# Tuning a minibinder against a pilus assembly protein

The binder covers a long helical face of a pilus assembly protein from Acidimicrobiales. This surface is greasy and aromatic at one end and charged toward the other, where a neighbouring strand and loops join it.

Target sequence: MVTMLTVIVQFGLYFHLRTVAHTAARHGIDHVRVVDGSTDEGIATANEFLDQSGRSLDDRQVAAERGATTSTMTVAGNVVSVVPGLSLRVEVTVDAPTERVTP

Starting binder sequence: SEEEIFKIFIKAEREENRYFKKISKLDRKIAKIYSRMRREAKSMSKKEYKKAIEKIIKLKEKIIKLDKKISKVEREAIKEMLKEVNN

Here is the predicted structure of the unmutated complex.
């Protein structure tokens, strides 16, 4: 009975942190896709958001790629565990069109 | 039961994935509008620019509604899980 309530809390935390990760990725990719953008700037933006709102994500990984036509960003991390032995991992990927220099 | 709680969790996660996909499509539409505005800046009238901005605002409003639906999915899932504790 007590363990079921703790599991529910763990799932609630997962939902919250997945939404935070998705928001961080959406903010960061805007810095990757623009003409003067960079993957480093996008990663920094996403990490800054996560530092403010997603500190319960452990082993955080933020990666970005500026492709020729499509830019991507992935935010991942482990949800802080409140249930011993229950480890949930968030991994979200967003994509956007890469803005290119117009001739 | 714990099994039912896991089933509720998986169902909620799948439903949220659907909404995240819809948000991604709207974000891509917004990005395309911005790119077109930049590409065609010299040939677009003030009226055309205003229409493009208004379209972006409407798309952002749709995203806000989807964010609210995601929050509702989470709340409903937690409530349903709590009912399982009381069984």
């Amino acid at each position: 009975m007590v363990t079921m309530l703790t599991v529910i809390v763990q799932f609630g935390l997962y939902f919250h942190l997945r939404t935070v990760a998705h928001t961080a990725a959406r903010h960061g990719i805007d810095h990757v896709r623009v003409v003067d953008g960079s993957t480093d700037e996008g990663i920094a933006t996403a990490n800054e958001f996560l530092d403010q709102s997603g500190r319960s994500l452990d082993d955080r990984q933020v990666a970005a790629e500026r492709g020729a036509t499509t830019s991507t960003m992935t935010v991942a991390g482990n949800v802080v565990s409140v249930v011993p032995g229950l480890s949930l991992r968030v991994e979200v990927t967003v994509d956007a069109p890469t803005e290119r220099v117009t001739p | 039961s714990e099994e039912e709680i896991f089933k509720i969790f998986i169902k909620a996660e799948r439903e949220e994935n659907r909404y995240f996909k819809k948000i991604s499509k709207l974000d891509r539409k917004i990005a395309k509008i911005y790119s077109r505005m930049r590409r065609e800046a010299k040939s677009m009238s003030k009226k055309e620019y205003k229409k493009a901005i208004e379209k972006i605002i409407k798309l952002k409003e749709k995203i806000i509604k989807l964010d609210k639906k995601i929050s509702k999915v989470e709340r409903e899932a937690i409530k349903e899980m709590l009912k399982e504790v009381n069984n």

The binder has 87 residues and two helices. Both meet the target's hydrophobic patch around Ile8, Phe11 and Phe15, and the first continues past target Arg18, His22 and Arg26 to Arg33, Asp95 and Glu99. Every structure and binding verdict here comes from computation rather than experiment.

Each trial mutates the incumbent, the best binder so far, and is compared with it.

## Trial 1

Would you expect tyrosine 34 to glutamine and glutamate 74 to asparagine to push affinity up or down?

Prediction: Up, by a large margin.

Binder Gln34 grazes target Arg33 and Glu99, where tyrosine had no steady contact. On the second helix, Asn74 keeps glutamate's contact with target Phe15 but loses its hydrogen bond to Thr19. Shedding a charge beside an aromatic ring may help, though the contacts hardly explain so large a gain. Both mutations carry forward.

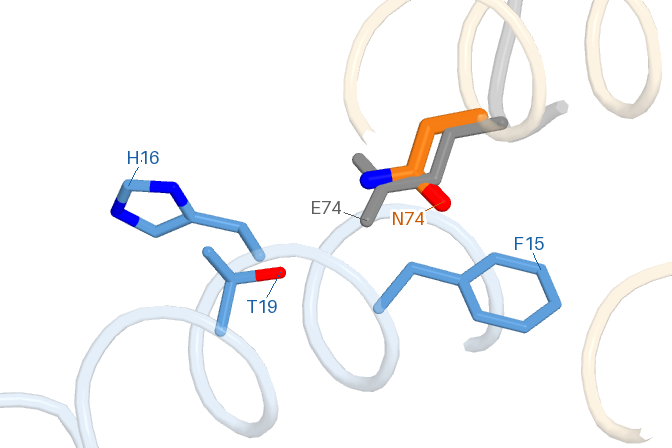
Glutamate 74 to asparagine near target Phe15, His16 and Thr19, with the old side chain gray, the new one orange and target residues blue. Here and below, any dashes link polar atoms that lie close in one sampled model; the text goes by what most predictions agree on, which may be fewer bonds.

## Trial 2

Do alanine 12 to phenylalanine, glutamate 13 to methionine and methionine 81 to leucine together gain affinity?

Prediction: No, they reduce it sharply.

Binder Met13 touches target Tyr14 but lacks glutamate's hydrogen bond to it. Phe12 meets target Phe15 as alanine did, with much more bulk to accommodate, while Leu81 preserves contact with target Ile8 and Phe11. Crowding or the lost bond could be responsible. The incumbent stays.

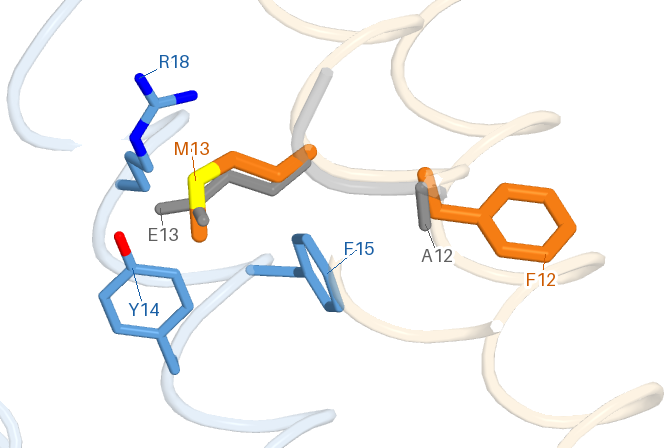
Glutamate 13 to methionine and alanine 12 to phenylalanine, with target Tyr14, Phe15 and Arg18.

## Trial 3

Does binding rise with isoleucine 5 to lysine, arginine 28 to methionine and arginine 38 to serine?

Prediction: It doesn't; it falls steeply.

The complex can no longer be modelled reliably. In the incumbent, Ile5 rests against target Met4 and Phe11, while Arg28 and Arg38 form salt bridges with target Asp95 and Glu99. Adding charge to the greasy end while removing it from the polar end plausibly undermines both. Nothing is kept.

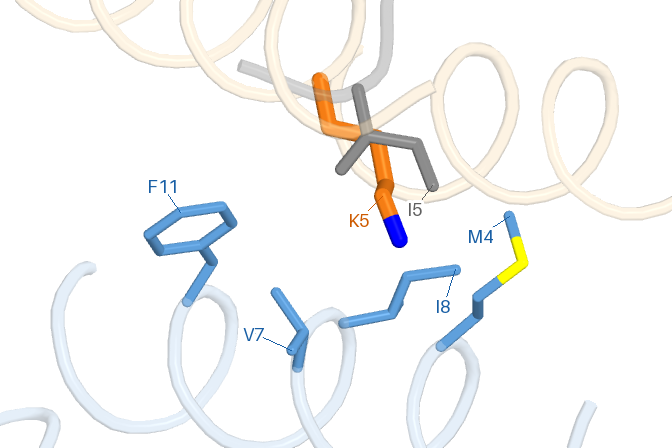
Isoleucine 5 to lysine, with target Met4, Val7, Ile8 and Phe11.

## Trial 4

Is the variant with glutamate 2 to arginine, phenylalanine 9 to lysine and serine 35 to glutamine a gain, a loss or neutral?

Prediction: Neutral.

Binder Phe9 touches target Phe11, Tyr14 and Phe15, whereas lysine reaches only Tyr14. Arg2 loses contact with target Met4, and Gln35 gives up serine's hydrogen bonds to target Arg33 and Glu99. New contacts elsewhere, including binder Ala77 with target Phe15, may compensate. The incumbent remains.

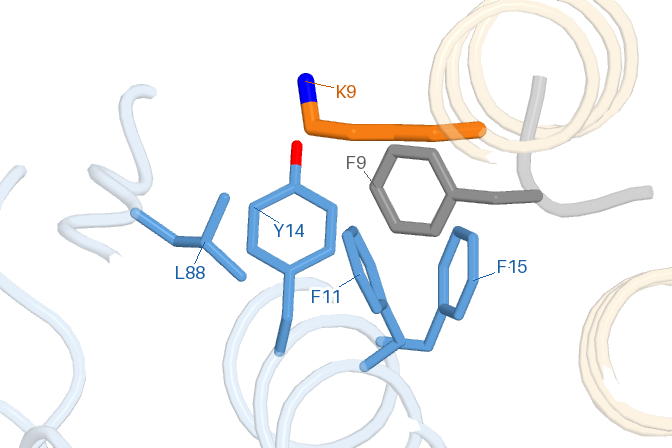
Phenylalanine 9 to lysine, with target Phe11, Tyr14, Phe15 and Leu88.

## Trial 5

What do phenylalanine 20 to valine and serine 35 to alanine do to the interaction?

Prediction: They loosen it.

Binder Phe20 spans target Arg18 and His22, both good partners for a flat ring, but the smaller valine reaches only His22. Ala35 has no hydroxyl to bond with target Arg33 and Glu99. Since trial 4 tolerates losing those bonds, the missing ring is the likelier cause. Neither mutation is kept.

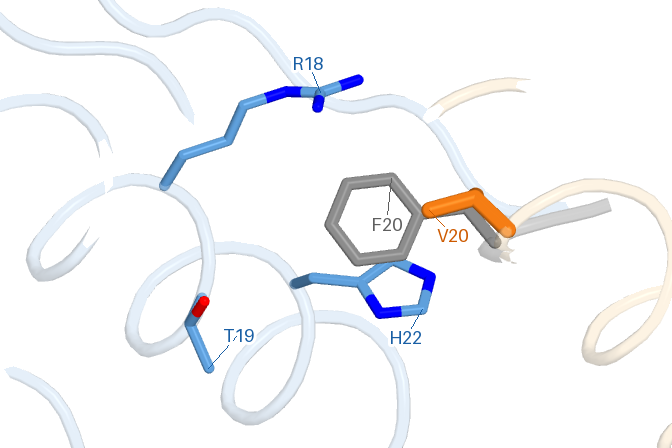
Phenylalanine 20 to valine, with target Arg18, Thr19 and His22.

## Trial 6

Which direction does binding move with phenylalanine 9 to glutamine, isoleucine 23 to glutamine and alanine 31 to leucine?

Prediction: Far downward.

Of its aromatic partners on the target, binder position 9 retains only Phe11. Gln23 shifts from target Arg26 to His22. Leu31 touches target Arg33 but loses alanine's backbone hydrogen bond to it and the contact with Pro97. Binder Arg28 also parts from target Asp95, suggesting that leucine crowds this end. The incumbent stands.

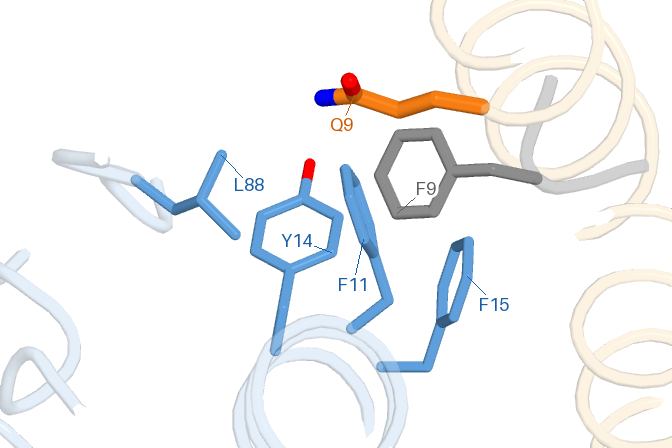
Phenylalanine 9 to glutamine, with target Phe11, Tyr14, Phe15 and Leu88.

## Trial 7

In your view, do isoleucine 5 to tryptophan, glutamate 13 to leucine and arginine 38 to valine push affinity up or down?

Prediction: Down, and severely.

No trustworthy model of the complex emerges. Leucine cannot reproduce glutamate's hydrogen bond to target Tyr14, valine cannot form arginine's salt bridge to target Glu99, and tryptophan brings a large ring to isoleucine's place beside target Met4 and Phe11. Any of these could contribute, and all are dropped.

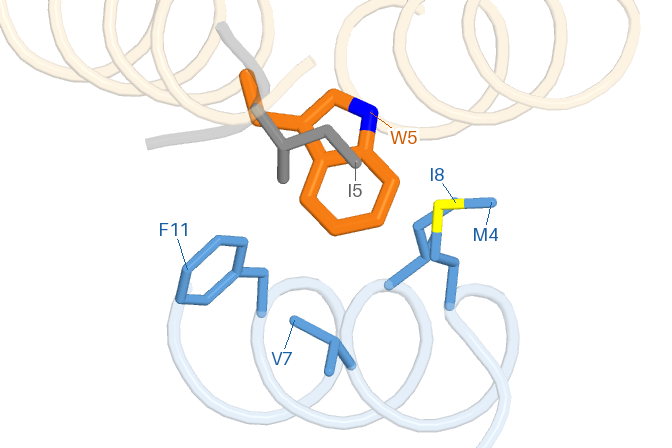
Isoleucine 5 to tryptophan, with target Met4, Val7, Ile8 and Phe11.

## Trial 8

Are lysine 11 to arginine, isoleucine 70 to valine and valine 85 to alanine a gain-of-affinity combination?

Prediction: Yes, affinity improves.

Binder Val85 only skims target Met4, Leu5 and Ile8, while alanine settles against Met4. Position 11 still has no steady partner, and position 70 stays at the fringe of target Thr19. Elsewhere, binder Ile5 gains target Ile8, Glu13 pairs with target Arg18, and Ile23 reaches target His22. Smaller side chains may let the helices seat more closely. All three mutations join the incumbent.

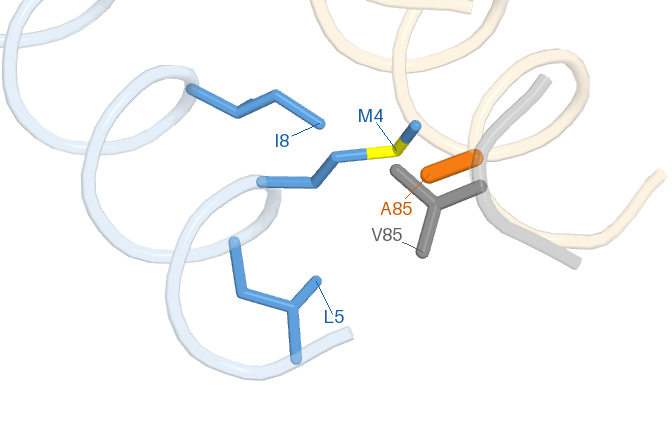
Valine 85 to alanine, with target Met4, Leu5 and Ile8.

## Trial 9

Do glutamate 16 to isoleucine and asparagine 74 to leucine raise binding?

Prediction: They don't; they lower it greatly.

Both new side chains touch target Phe15, but so do the polar ones they replace. Meanwhile, binder position 16 loses its salt bridge to target Arg18. Extra hydrophobicity seems a poor trade for an acid near that arginine. The incumbent is unchanged.

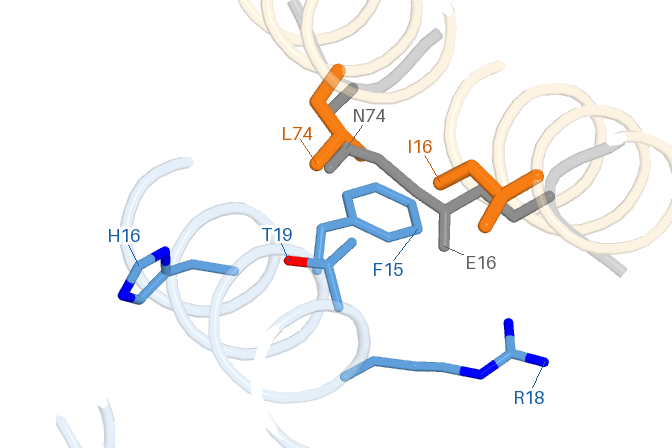
Glutamate 16 to isoleucine and asparagine 74 to leucine, with target Phe15, His16, Arg18 and Thr19.

## Trial 10

How would you label phenylalanine 9 to aspartate, glutamate 16 to leucine and arginine 38 to lysine: gain, loss or neutral?

Prediction: A large loss.

The binder adopts a different pose. Its Asp9 leaves the aromatic patch to pair with target Arg18, formerly the partner of Glu16, and Leu16 merely brushes target Thr19. Lys38 pairs with target Glu41 instead of Glu99. The new salt bridges apparently cannot replace the original fit, and the variant is discarded.

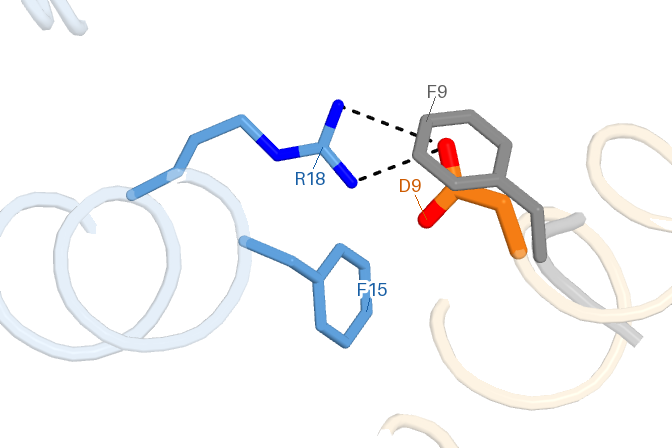
Phenylalanine 9 to aspartate near target Phe15 and Arg18, with the old binder laid onto the new pose.

## Trial 11

What happens to the interaction with isoleucine 5 to tryptophan and phenylalanine 20 to glutamine?

Prediction: It loosens greatly.

Binder Trp5 keeps target Met4 and Ile8 but trades Phe11 for Val7. Gln20, like valine earlier, holds target His22 and loses Arg18. Both substitutions may fit less well than the originals, though their effects cannot be separated. The incumbent holds.

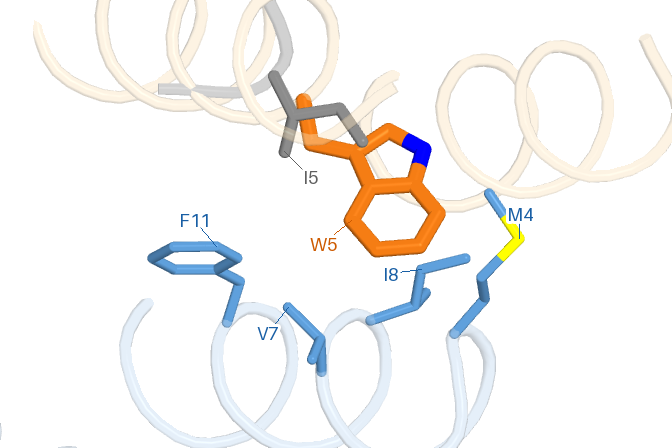
Isoleucine 5 to tryptophan, with target Met4, Val7, Ile8 and Phe11.

## Trial 12

Which way does binding go with glutamate 16 to aspartate, serine 24 to glycine and isoleucine 63 to valine?

Prediction: Upward.

Binder Asp16 stays acidic but only grazes target Phe15 and Arg18, and the salt bridges from positions 13 and 16 to that arginine disappear. Gly24 loses a faint contact with target Asp95, while Val63 stays marginal to target Arg26. The contacts do not explain the gain, although every mutation trims a side chain. All three carry forward.

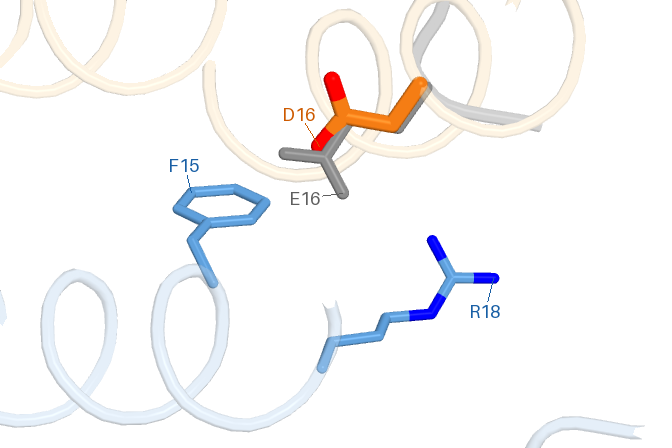
Glutamate 16 to aspartate, with target Phe15 and Arg18.

## Trial 13

What is your guess for glutamate 2 to tryptophan, glutamate 13 to tryptophan and methionine 81 to leucine: affinity up or down?

Prediction: Neither direction, it seems.

Binder Trp2 spreads over target Thr3, Met4 and Val7. Trp13, whose ring can donate a hydrogen bond, keeps one to target Tyr14 and adds contact with Arg18. Leu81 again meets target Ile8 and Phe11, which suggests that trial 2's loss arises from the other mutations. The added contacts bring no clear benefit, so the incumbent stays.

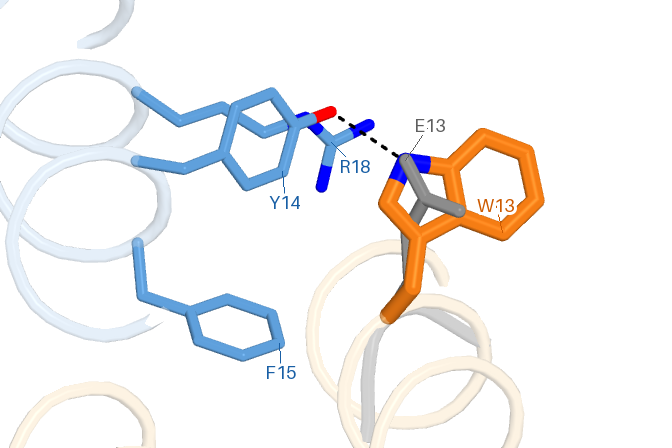
Glutamate 13 to tryptophan, with target Tyr14, Phe15 and Arg18.

## Trial 14

Is affinity gained through alanine 31 to threonine, arginine 38 to tyrosine and methionine 81 to glutamine?

Prediction: No, it drops substantially.

Binder Thr31 keeps target Arg33 but loses Pro97, as leucine does. Tyr38 finds no steady partner, forfeiting the salt bridge to target Glu99. Polar Gln81 retains target Ile8 but loses Phe11. Both ends of the interface appear to suffer, and nothing is kept.

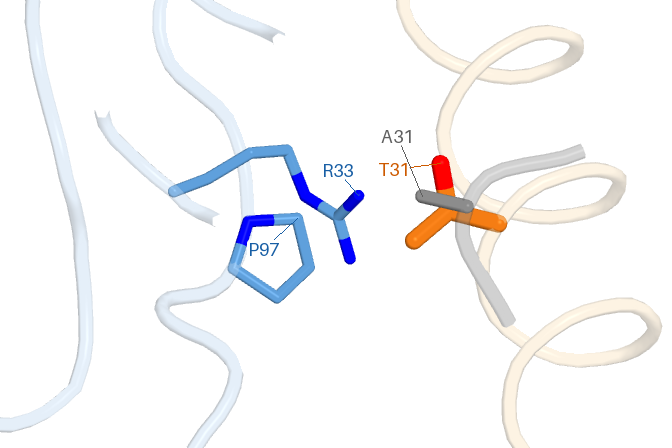
Alanine 31 to threonine, with target Arg33 and Pro97.

## Trial 15

Can you say whether asparagine 17 to tryptophan and glutamine 34 to phenylalanine raise binding?

Prediction: They don't; they lower it.

Binder Asn17 hydrogen-bonds to target Arg18, whereas tryptophan only skims Arg18, Glu91 and Val92. Phe34, like the original tyrosine, makes no steady contact. Both positions may suit polar amides better than rings. The incumbent remains.

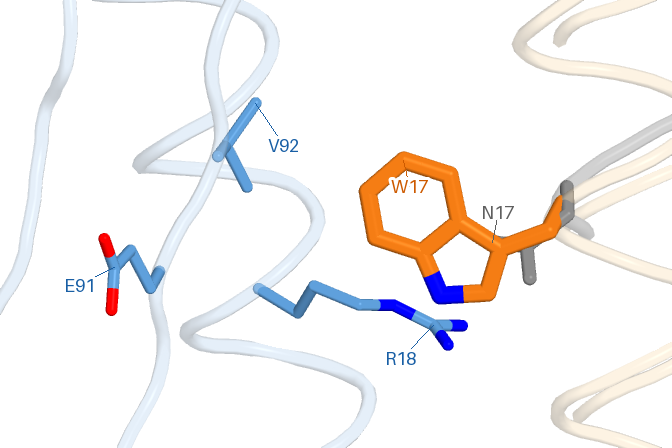
Asparagine 17 to tryptophan, with target Arg18, Glu91 and Val92.

## Trial 16

Gain, loss or neutral: which describes asparagine 17 to aspartate, arginine 28 to glutamine and asparagine 74 to aspartate?

Prediction: Neutral.

Binder Asp17 turns a hydrogen bond with target Arg18 into a salt bridge. Gln28 makes the reverse exchange with target Asp95 and loses Pro97, so the effects may cancel. Asp74 still touches target Phe15, casting doubt on charge removal as the explanation for trial 1. The incumbent stays.

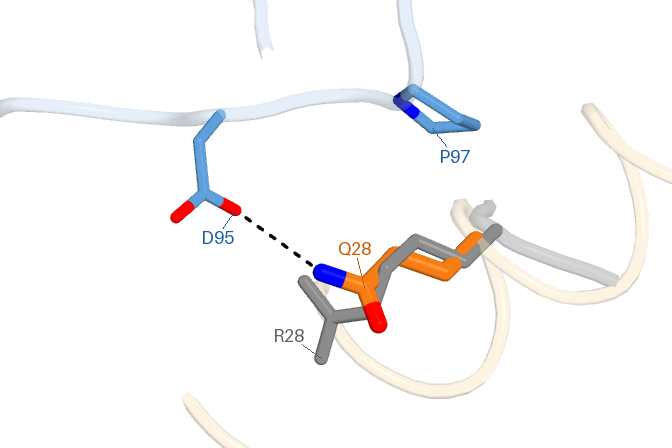
Arginine 28 to glutamine, with target Asp95 and Pro97.

## Trial 17

What do phenylalanine 20 to leucine, isoleucine 23 to leucine and arginine 28 to glutamine do to the interaction?

Prediction: They weaken it.

Binder Leu20 touches target His22 but not Arg18. Leu23 loses target Arg26 and barely reaches His22, while Gln28 now only brushes target Asp95 and Pro97. Because trial 16 tolerates Gln28, the leucines are the likelier cause, suggesting that shape matters as well as hydrophobicity. These mutations are dropped.

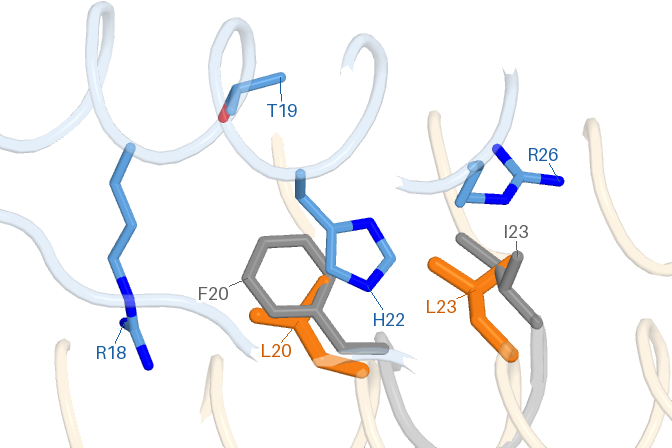
Phenylalanine 20 to leucine and isoleucine 23 to leucine, with target Arg18, Thr19, His22 and Arg26.

## What the target wants from a binder

The best design comes from trial 12 and includes the mutations from trials 1 and 8. It has a confidently modelled interface and is predicted to bind far better than the start.

Final binder sequence: SEEEIFKIFIRAEREDNRYFKKIGKLDRKIAKIQSRMRREAKSMSKKEYKKAIEKIIKLKEKVIKLDKKVSKVNREAIKEMLKEANN

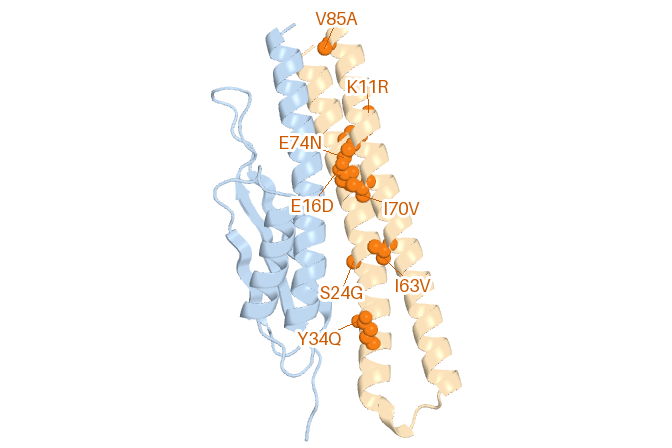
The final complex, with the target pale blue, the binder pale orange and side chains that differ from the start as orange spheres.

Because mutations arrive in groups, preferences at single positions are inferences. At the greasy end, the predictions favor binder Ile5, Phe9, Ile78 and methionine or leucine at 81 against target Met4, Ile8, Phe11 and Phe15, with small alanines at 12 and 85. Lysine at 9 is tolerated in one combination.

In the middle, they favor a hydrogen-bonding residue at binder position 13 for target Tyr14, an acid at 16 and asparagine or aspartate at 17 near target Arg18, and a short polar residue at 74. Binder Phe20 spans target Arg18 and His22, while Ile23 and Asp27 meet target Arg26.

At the charged end, they favor binder Arg28 for target Asp95, compact Ala31 against target Arg33 and Pro97, Gln34 at the rim, and Arg38 for target Glu99.

The changes to avoid are those that consistently accompany predicted losses: replacing binder Ile5, Phe20 or Arg38, enlarging Ala31, or making position 16 hydrophobic. Overall, the predictions favor preserving these contacts and trimming the side chains around them.